# Fitting a nanobody to an S1 motif domain

A phenylalanine, one residue from the end of the target sequence, offers its aromatic ring to a site rich in isoleucine and leucine. The target is an S1 motif domain of small ribosomal subunit protein bS1 from Buchnera aphidicola subsp. Schizaphis graminum. All structures and outcomes here are computed predictions, untested by experiment.

Target sequence: GAIITGIIKDFDKKTVTVKLSDGVEGNIKFSDSSRVNSEEIIKKLKIDDTILVKISNFDRKNRIINLTFH

Starting nanobody: EVQLVESGGGLVQPGGSLRLSCAASGFTFSEAIMSWVRQAPGKGLEWVATIYPDPSRKDYVDSVKGRFTISRDNAKKSLYLQMNSLRAEDTAVYYCAKLESYYGINLIAYRGQGTLVTVSS

Structure prediction before any mutation:
Amino acid sequence: GAIITGIIKDFDKKTVTVKLSDGVEGNIKFSDSSRVNSEEIIKKLKIDDTILVKISNFDRKNRIINLTFH
Amino acid sequence: EVQLVESGGGLVQPGGSLRLSCAASGFTFSEAIMSWVRQAPGKGLEWVATIYPDPSRKDYVDSVKGRFTISRDNAKKSLYLQMNSLRAEDTAVYYCAKLESYYGINLIAYRGQGTLVTVSS
Repeated sequence: GAIITGIIKDFDKKTVTVKLSDGVEGNIKFSDSSRVNSEEIIKKLKIDDTILVKISNFDRKNRIINLTFH
Repeated sequence: EVQLVESGGGLVQPGGSLRLSCAASGFTFSEAIMSWVRQAPGKGLEWVATIYPDPSRKDYVDSVKGRFTISRDNAKKSLYLQMNSLRAEDTAVYYCAKLESYYGINLIAYRGQGTLVTVSS
């Protein structure tokens, strides 16, 4: 549940990839947001933007930090 | 043009207090979501606190809860951070930030030049 800053590194219609620190990345899945149209979000995002994100969980199998929009 | 100017930083001993101020201009301050973020030497940017247009709505990072209070004065277009019980780990450059929210997404759209807070014996 921690709120942290991250830098947008990549995104598509399903996910946003966010750099949290050197060598550490997390993903935001649009399916985790019930109030948001991913097409409209994608139009506002830019690579290297700073975003506030919330840590949801850690996917041990894939070594991925799952994030949500804050 | 959006402008944010922080002030009030300085050198303080552990356990001490400081009050940071931010003068805002170039946008409708009363409608803006405002935050304090900080950057310790050699570290990335850390979110500290957010205050919403309804100023009773406030969020804080866990490490500052009970010690820091974010507030705003919409008439003066000013954002504040009262910092009490300061610790060495609070040493950082503190930035006033204007967020832009799109469909529940919060981007740090603008920040000022920062004000340095040093907590040291």

Numbering runs sequentially along each chain and follows no antibody scheme. The binder's CDR3 loop makes most of the starting interface. Its Tyr102 rests on target Lys44, Tyr103 on target Val36 and Ile41, Ile105 on target Ile41, Ile51 and Phe69, and Leu107 on target Ile51. The backbones of binder Asn106 and Ile108 pair with a target strand at Leu52 and Thr50.

Each mutant is made from, and compared with, the working design: the best so far, initially the starting nanobody.

## Mutant 1

If only substitutions that improve binding are worth keeping, does p.Tyr103His/p.Asn106His qualify?

Result: It doesn't; predicted binding is flat. At binder position 103, histidine keeps target Ile41 and trades Val36 for Asn37. At 106, it preserves the backbone bond to target Leu52 and also reaches His70. The altered contacts bring no net benefit, so the working design stands.

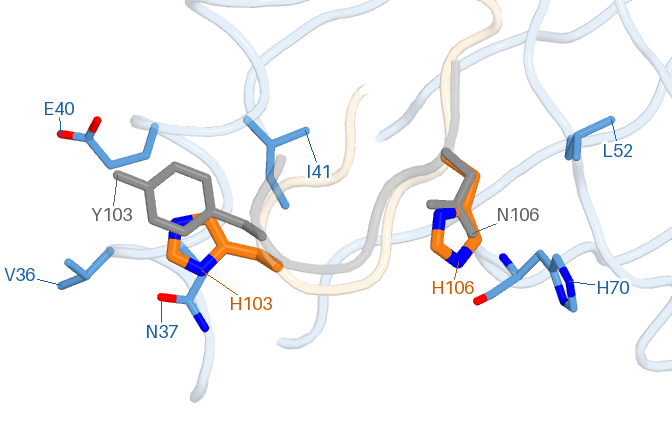
Substitutions p.Tyr103His/p.Asn106His, with old side chains in gray, new ones in orange, and target residues including Asn37, Ile41, Leu52 and His70 in blue. In every panel, a dashed line is a polar contact in that particular model; the description keeps to bonds found in a majority of the models.

## Mutant 2

Is there reason to worry about p.Asn106Trp?

Result: No, it is predicted to leave binding alone, and it is not kept. The large ring lies against target Leu52 and His70 with the backbone bond intact, while binder Ile105 exchanges target Ile51 for Leu45. Position 106 seems tolerant, perhaps because its strand pairing needs no particular side chain.

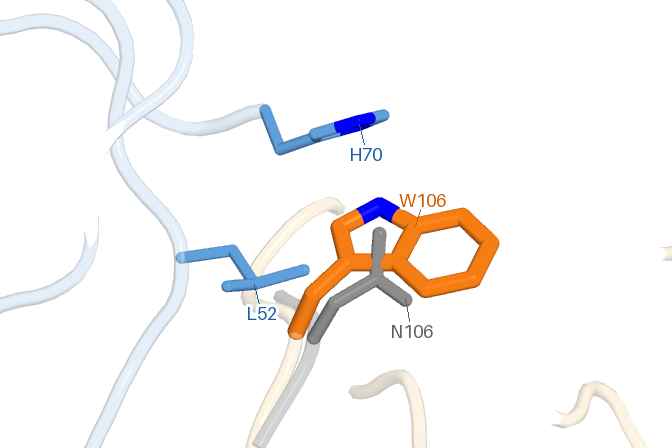
Substitution p.Asn106Trp beside target Leu52 and His70.

## Mutant 3

How does p.Asp59Ser alter the way the binder recognises the target?

Result: Predicted recognition is unchanged. Binder Asp59, in CDR2, only grazes target His70, and serine makes no lasting contact. A charge this peripheral apparently matters little, and the aspartate stays.

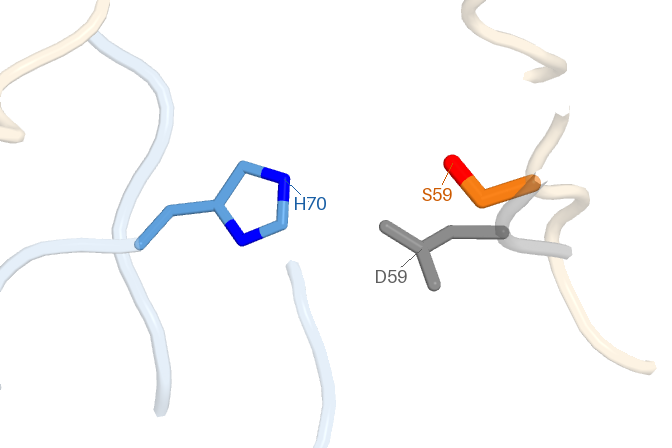
Substitution p.Asp59Ser with target His70.

## Mutant 4

If the binder carried p.Gly104Tyr/p.Ile105Val, would binding get stronger?

Result: No, it is expected to stay about the same. Binder Tyr104, despite its bulk, merely brushes target Phe69 and His70, as glycine does. Binder Val105 retains the isoleucine's contacts with target Ile41, Ile51 and Phe69. The separate effects cannot be told apart, and the pair is set aside.

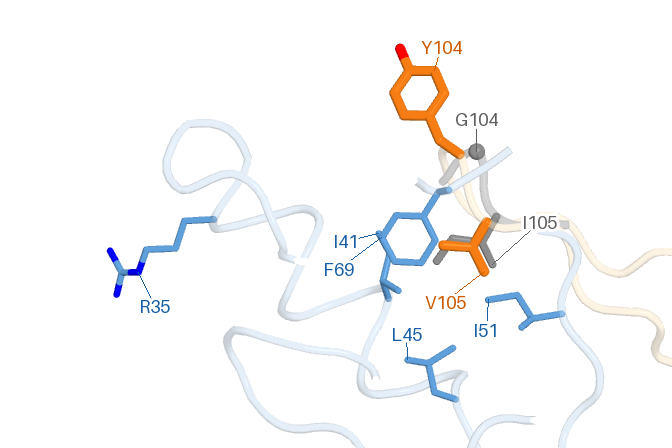
Substitutions p.Gly104Tyr/p.Ile105Val with target Ile41, Leu45, Ile51 and Phe69.

## Mutant 5

Is p.Ile105Trp harmful or helpful?

Result: Harmful, by prediction. Binder Ile105 nestles among target Ile41, Ile51 and Phe69, whereas the tryptophan mutant cannot be placed reliably on the target. The ring is plausibly too large for this hydrophobic space, though there are no trustworthy new contacts to confirm it.

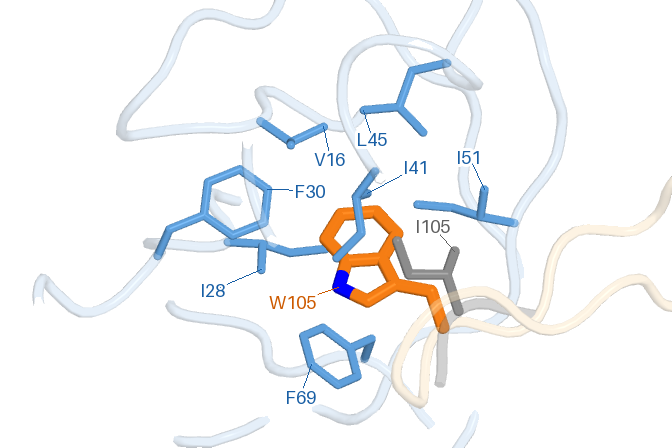
Substitution p.Ile105Trp among target residues including Phe30, Ile41, Ile51 and Phe69.

## Mutant 6

On a budget that covers only gains in binding, does p.Tyr102Phe/p.Asn106Leu qualify?

Result: It qualifies; predicted binding goes up, and both substitutions enter the working design. Binder Tyr102 touches only target Lys44, but phenylalanine also reaches target Ile41 and Leu45. Shedding the polar hydroxyl may let the ring settle against these greasy side chains. Binder Leu106 keeps the backbone bond to target Leu52 and adds contact with His70. This mutant alone cannot apportion the credit.

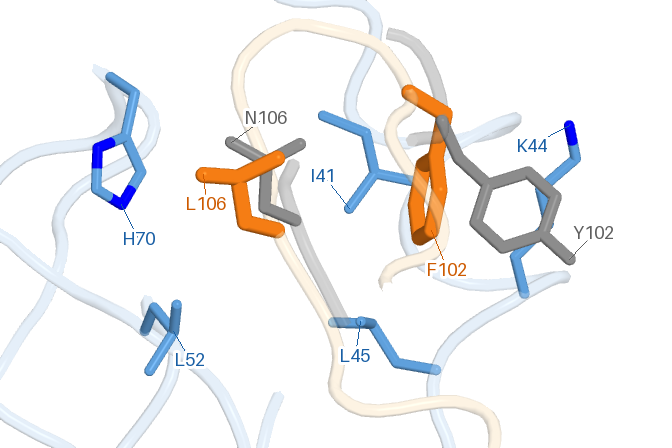
Substitutions p.Tyr102Phe/p.Asn106Leu with target Ile41, Lys44, Leu45, Leu52 and His70.

## Mutant 7

Should the reversal p.Leu106Asn be a concern?

Result: No, modelled binding is about level. Asparagine still pairs with target Leu52, and it hydrogen-bonds to the backbone of target His70, a residue the leucine leans against. Binder Gly104 loses a backbone bond to that histidine, while binder Leu107 picks up target Asp49. Since Phe102 remains, it probably supplies most of the preceding gain. The working design keeps Leu106.

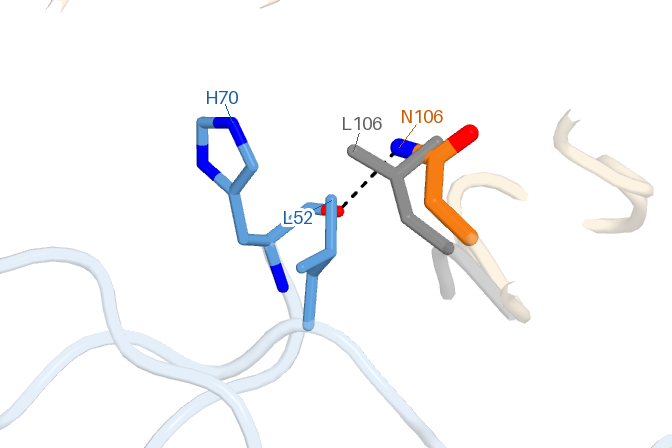
Substitution p.Leu106Asn beside target Leu52 and His70.

## Mutant 8

What does p.Asp59Trp/p.Ile105Leu do to recognition of the target?

Result: Predicted recognition worsens. Binder position 59 has no stable contact before or after. At 105, leucine holds target Ile51 and Phe69 but swaps Ile41 for target Leu45, which binder Phe102 loses. Its different branching may displace the nearby ring, although a contribution from Trp59 cannot be excluded.

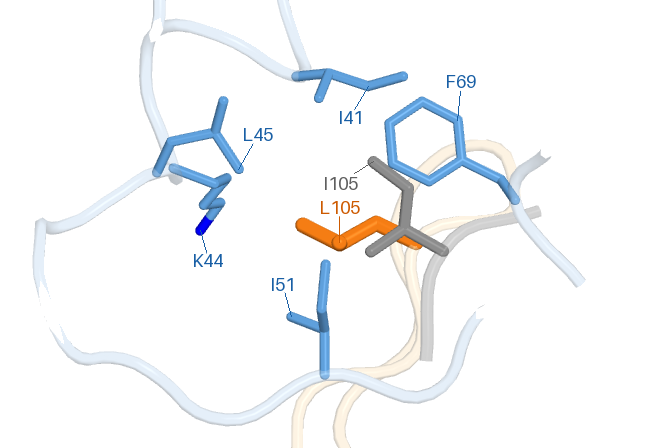
Substitution p.Ile105Leu with target Ile41, Leu45, Ile51 and Phe69.

## Mutant 9

Would a binder carrying p.Leu107Gln hold the target more tightly?

Result: No, its hold is predicted to weaken. Glutamine keeps the leucine's contact with target Ile51 and adds a hydrogen bond to target Asp49, while binder Gly104 loses its bond to target His70. The new bond probably fails to repay the cost of putting a polar amide against a hydrophobic surface.

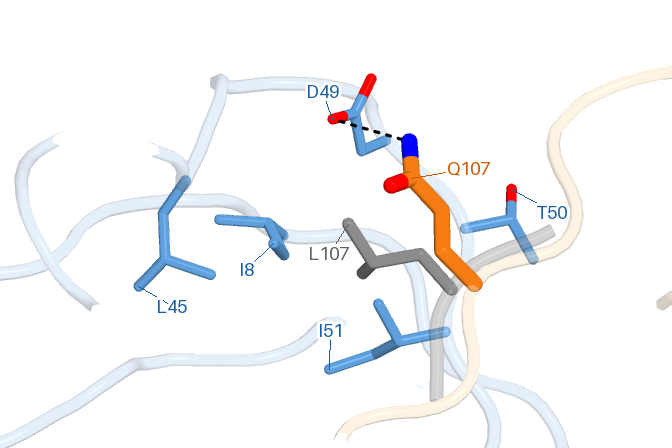
Substitution p.Leu107Gln near target Ile8, Leu45, Asp49 and Ile51.

## Mutant 10

Does p.Glu100Asp help or harm?

Result: It helps, according to the prediction, and joins the working design. This CDR3 side chain keeps its charge and becomes one carbon shorter. Neither version touches the target consistently, so the contacts do not explain the gain; an effect on loop shape is one possibility.

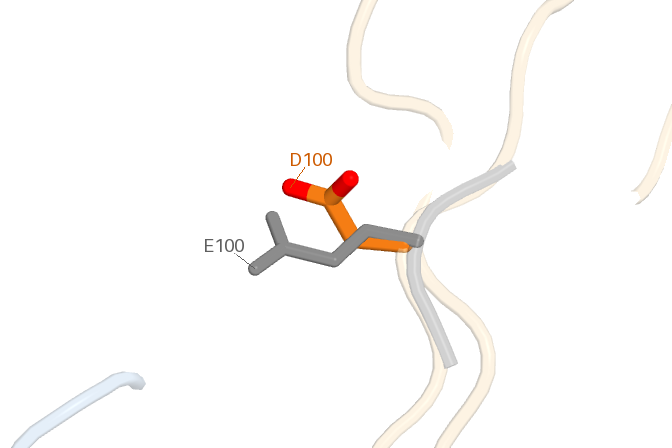
Substitution p.Glu100Asp, with no target residue close enough to be drawn.

## Mutant 11

If better binding is the price of admission, does p.Leu107Met/p.Ile108Thr get in?

Result: It doesn't; predicted binding falls sharply. Binder Leu107 now lies against target Leu45, Asp49 and Ile51, and methionine trades Asp49 for Lys44. Binder Thr108 keeps its backbone pairing with target Thr50 and adds hydrogen bonds to it. However, the whole binder shifts: its framework Leu45 loses a backbone bond to target Thr5, Phe102 leaves target Leu45, and Gly104 loses its bond to target His70. Local polar gains seem unable to offset that displacement, and neither substitution can be blamed alone.

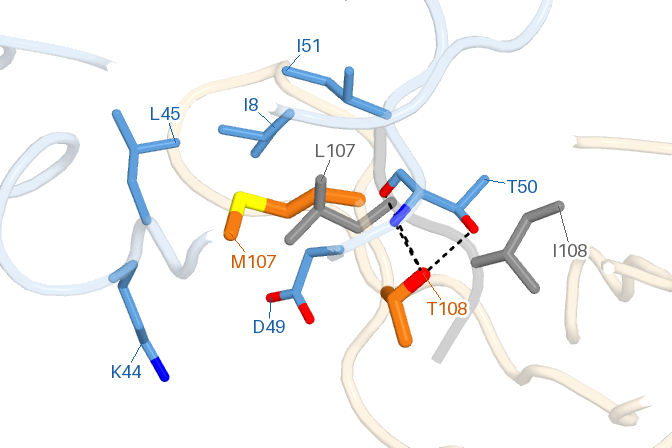
Substitutions p.Leu107Met/p.Ile108Thr with target Lys44, Leu45, Asp49, Thr50 and Ile51.

## Mutant 12

Is p.Leu99Trp/p.Tyr103Phe anything to worry about?

Result: Yes, binding is predicted to worsen greatly. In the working design, binder Leu99 meets target Leu52, and Tyr103 covers target Asn37, Glu40 and Ile41. The mutant has no dependable bound arrangement. Crowding by tryptophan or loss of the hydroxyl near polar residues could be responsible, or both.

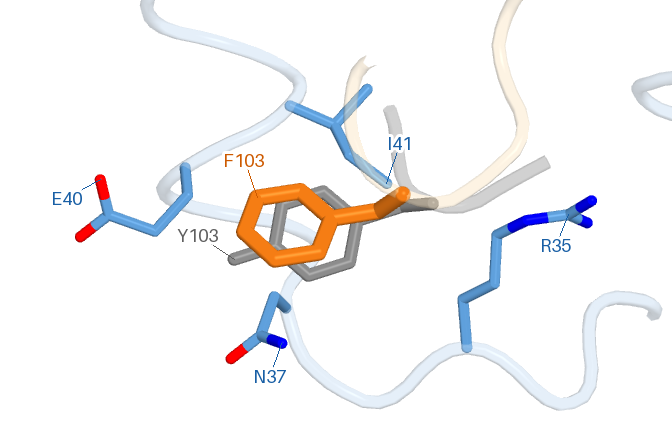
Substitution p.Tyr103Phe near target Arg35, Asn37, Glu40 and Ile41.

## Mutant 13

How does recognition respond to p.Phe102Tyr/p.Leu106Asn?

Result: It is predicted to become much worse. With the starting residues restored, binder Tyr102 keeps target Lys44 but loses Ile41 and Leu45. Binder Asn106 rests on target Leu52 instead of His70, and the bond from binder Gly104 to that histidine disappears. Because p.Leu106Asn alone is neutral in mutant 7, albeit without Asp100, the tyrosine is the likelier cause.

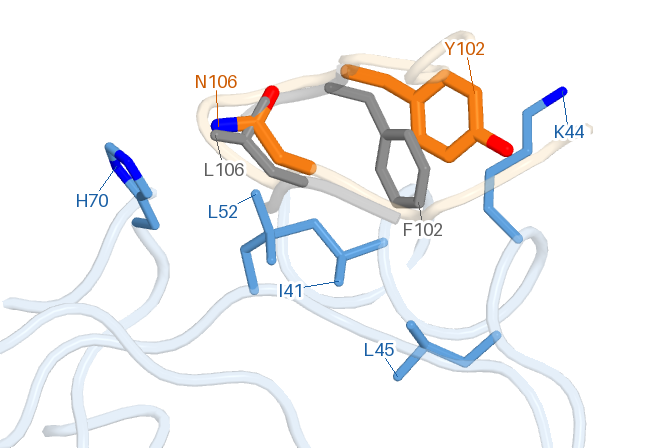
Substitutions p.Phe102Tyr/p.Leu106Asn with target Ile41, Lys44, Leu45, Leu52 and His70.

## Mutant 14

With p.Phe102Ile/p.Leu106Val, would binding strengthen?

Result: No, it is expected to weaken markedly. Binder Ile102 is hydrophobic, yet reaches only target Lys44, giving up Ile41 and Leu45. Binder Val106 keeps the strand pairing and touches target Leu52 and His70, though Gly104 again loses its backbone bond. The substitutions are not separated, but the contacts suggest that position 102 needs a ring's reach as well as greasiness.

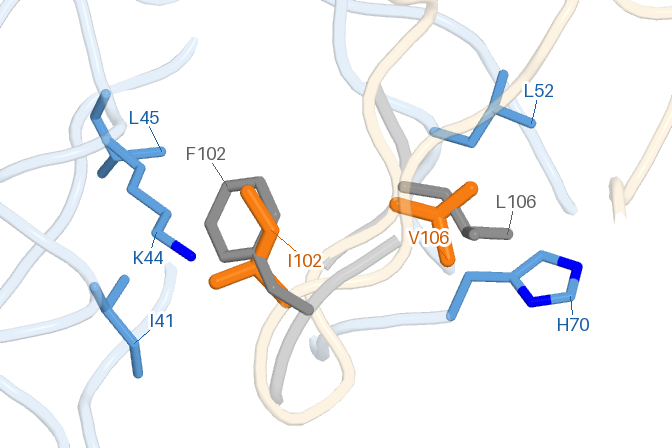
Substitutions p.Phe102Ile/p.Leu106Val beside target Ile41, Lys44, Leu45, Leu52 and His70.

## Mutant 15

Is p.Leu107Asp helpful or harmful?

Result: Very harmful, the prediction indicates. Aspartate still touches target Ile51 but loses target Leu45 and brings a negative charge close to target Asp49. Repulsion and poor hydrophobic fit probably combine. The disturbance also spreads, with binder Leu99 leaving target Leu52 and binder Ile105 leaving target Ile51.

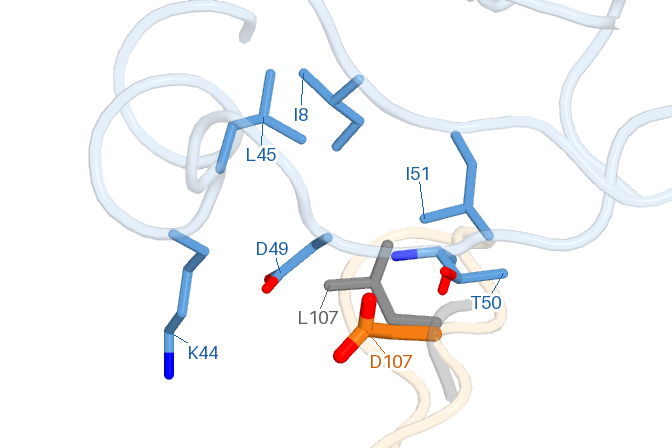
Substitution p.Leu107Asp near target Lys44, Leu45, Asp49 and Ile51.

## Mutant 16

With room only for stronger binders, does p.Phe102Tyr/p.Gly104Arg make the cut?

Result: It doesn't; computed binding drops steeply. Binder Tyr102 once more contacts only target Lys44. Binder Arg104 hydrogen-bonds to the backbone of target His70, replacing glycine's backbone-to-backbone link, and binder Leu99 loses target Leu52. The pattern fits a preference for phenylalanine at 102, although arginine may add its own cost.

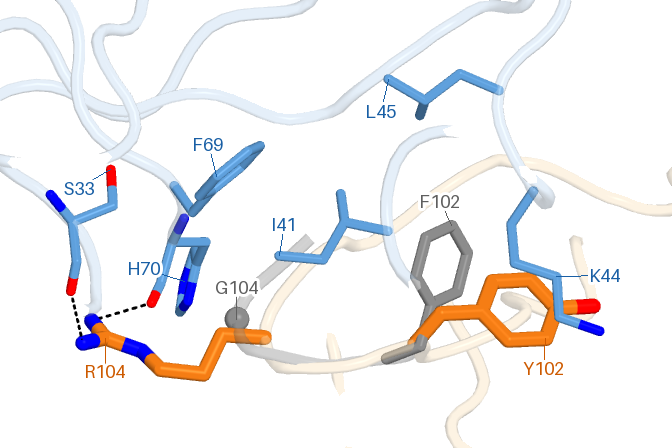
Substitutions p.Phe102Tyr/p.Gly104Arg with target Ile41, Lys44, Leu45, Phe69 and His70.

## Mutant 17

Does p.Thr50Ser/p.Tyr103His give cause for concern?

Result: Yes, predicted binding declines. At binder position 50, in CDR2, threonine and serine both just skim target Leu52. Binder His103 hydrogen-bonds to target Glu40 and keeps Ile41 but loses Asn37. Meanwhile binder Phe102 slips off target Leu45, and Gly104 loses its bond to target His70. The smaller ring may support this version of the loop less well, but it is tolerated in mutant 1, and serine's share is unknown.

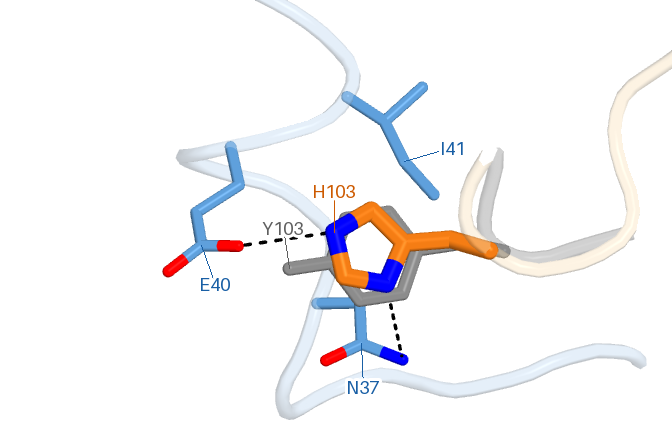
Substitution p.Tyr103His beside target Asn37, Glu40 and Ile41.

## Mutant 18

If the binder carried p.Ile105Val as its only new substitution, would binding get stronger?

Result: Yes, it is predicted to, and valine enters the working design. The smaller side chain keeps target Ile41 and Phe69 while releasing Ile51. A lost contact hardly explains a gain, though valine may let the loop sit more comfortably. The flat outcome of mutant 4 could reflect either the accompanying Tyr104 or the earlier sequence around it.

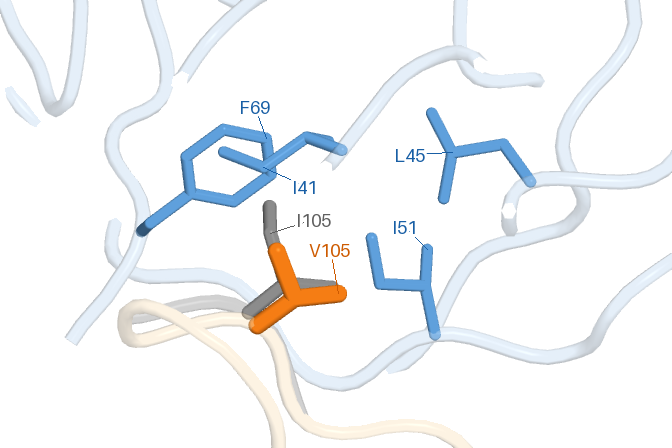
Substitution p.Ile105Val among target Ile41, Leu45, Ile51 and Phe69.

## Which design comes out best?

The best design carries p.Glu100Asp/p.Tyr102Phe/p.Ile105Val/p.Asn106Leu. Its predicted binding is far better than the starting nanobody's, and its interface is modelled with confidence.

Final sequence: EVQLVESGGGLVQPGGSLRLSCAASGFTFSEAIMSWVRQAPGKGLEWVATIYPDPSRKDYVDSVKGRFTISRDNAKKSLYLQMNSLRAEDTAVYYCAKLDSFYGVLLIAYRGQGTLVTVSS

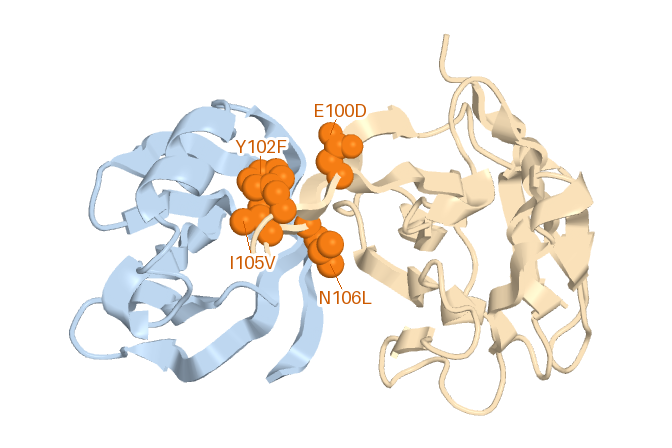
The whole final complex, with the target in pale blue, the binder in pale orange and side chains that differ from the start as orange spheres.

## What does this target want from a binder?

The predictions favor a CDR3 that pairs with the target's strand and covers the hydrophobic patch beside it. The backbones of binder 106 and 108 bond to target Leu52 and Thr50, and binder Gly104 bonds to target His70. In support, binder Leu99 and framework Trp47 rest on target Leu52, and framework Leu45 bonds to target Thr5.

Among binder side chains, the predictions favor phenylalanine at 102, spanning target Ile41, Lys44 and Leu45; a compact, branched valine at 105, against target Ile41 and Phe69; and leucine at 107, on target Ile51. Aspartate is preferred to glutamate at 100 without any steady contact. Position 106 accepts varied side chains, and no mutant that replaces Tyr103 does better.

They disfavor great bulk at 105, polar or acidic residues at 107, and probably a hydroxyl or shorter side chain at 102. Extra hydrogen bonds appear to be a poor trade when they disturb the hydrophobic fit.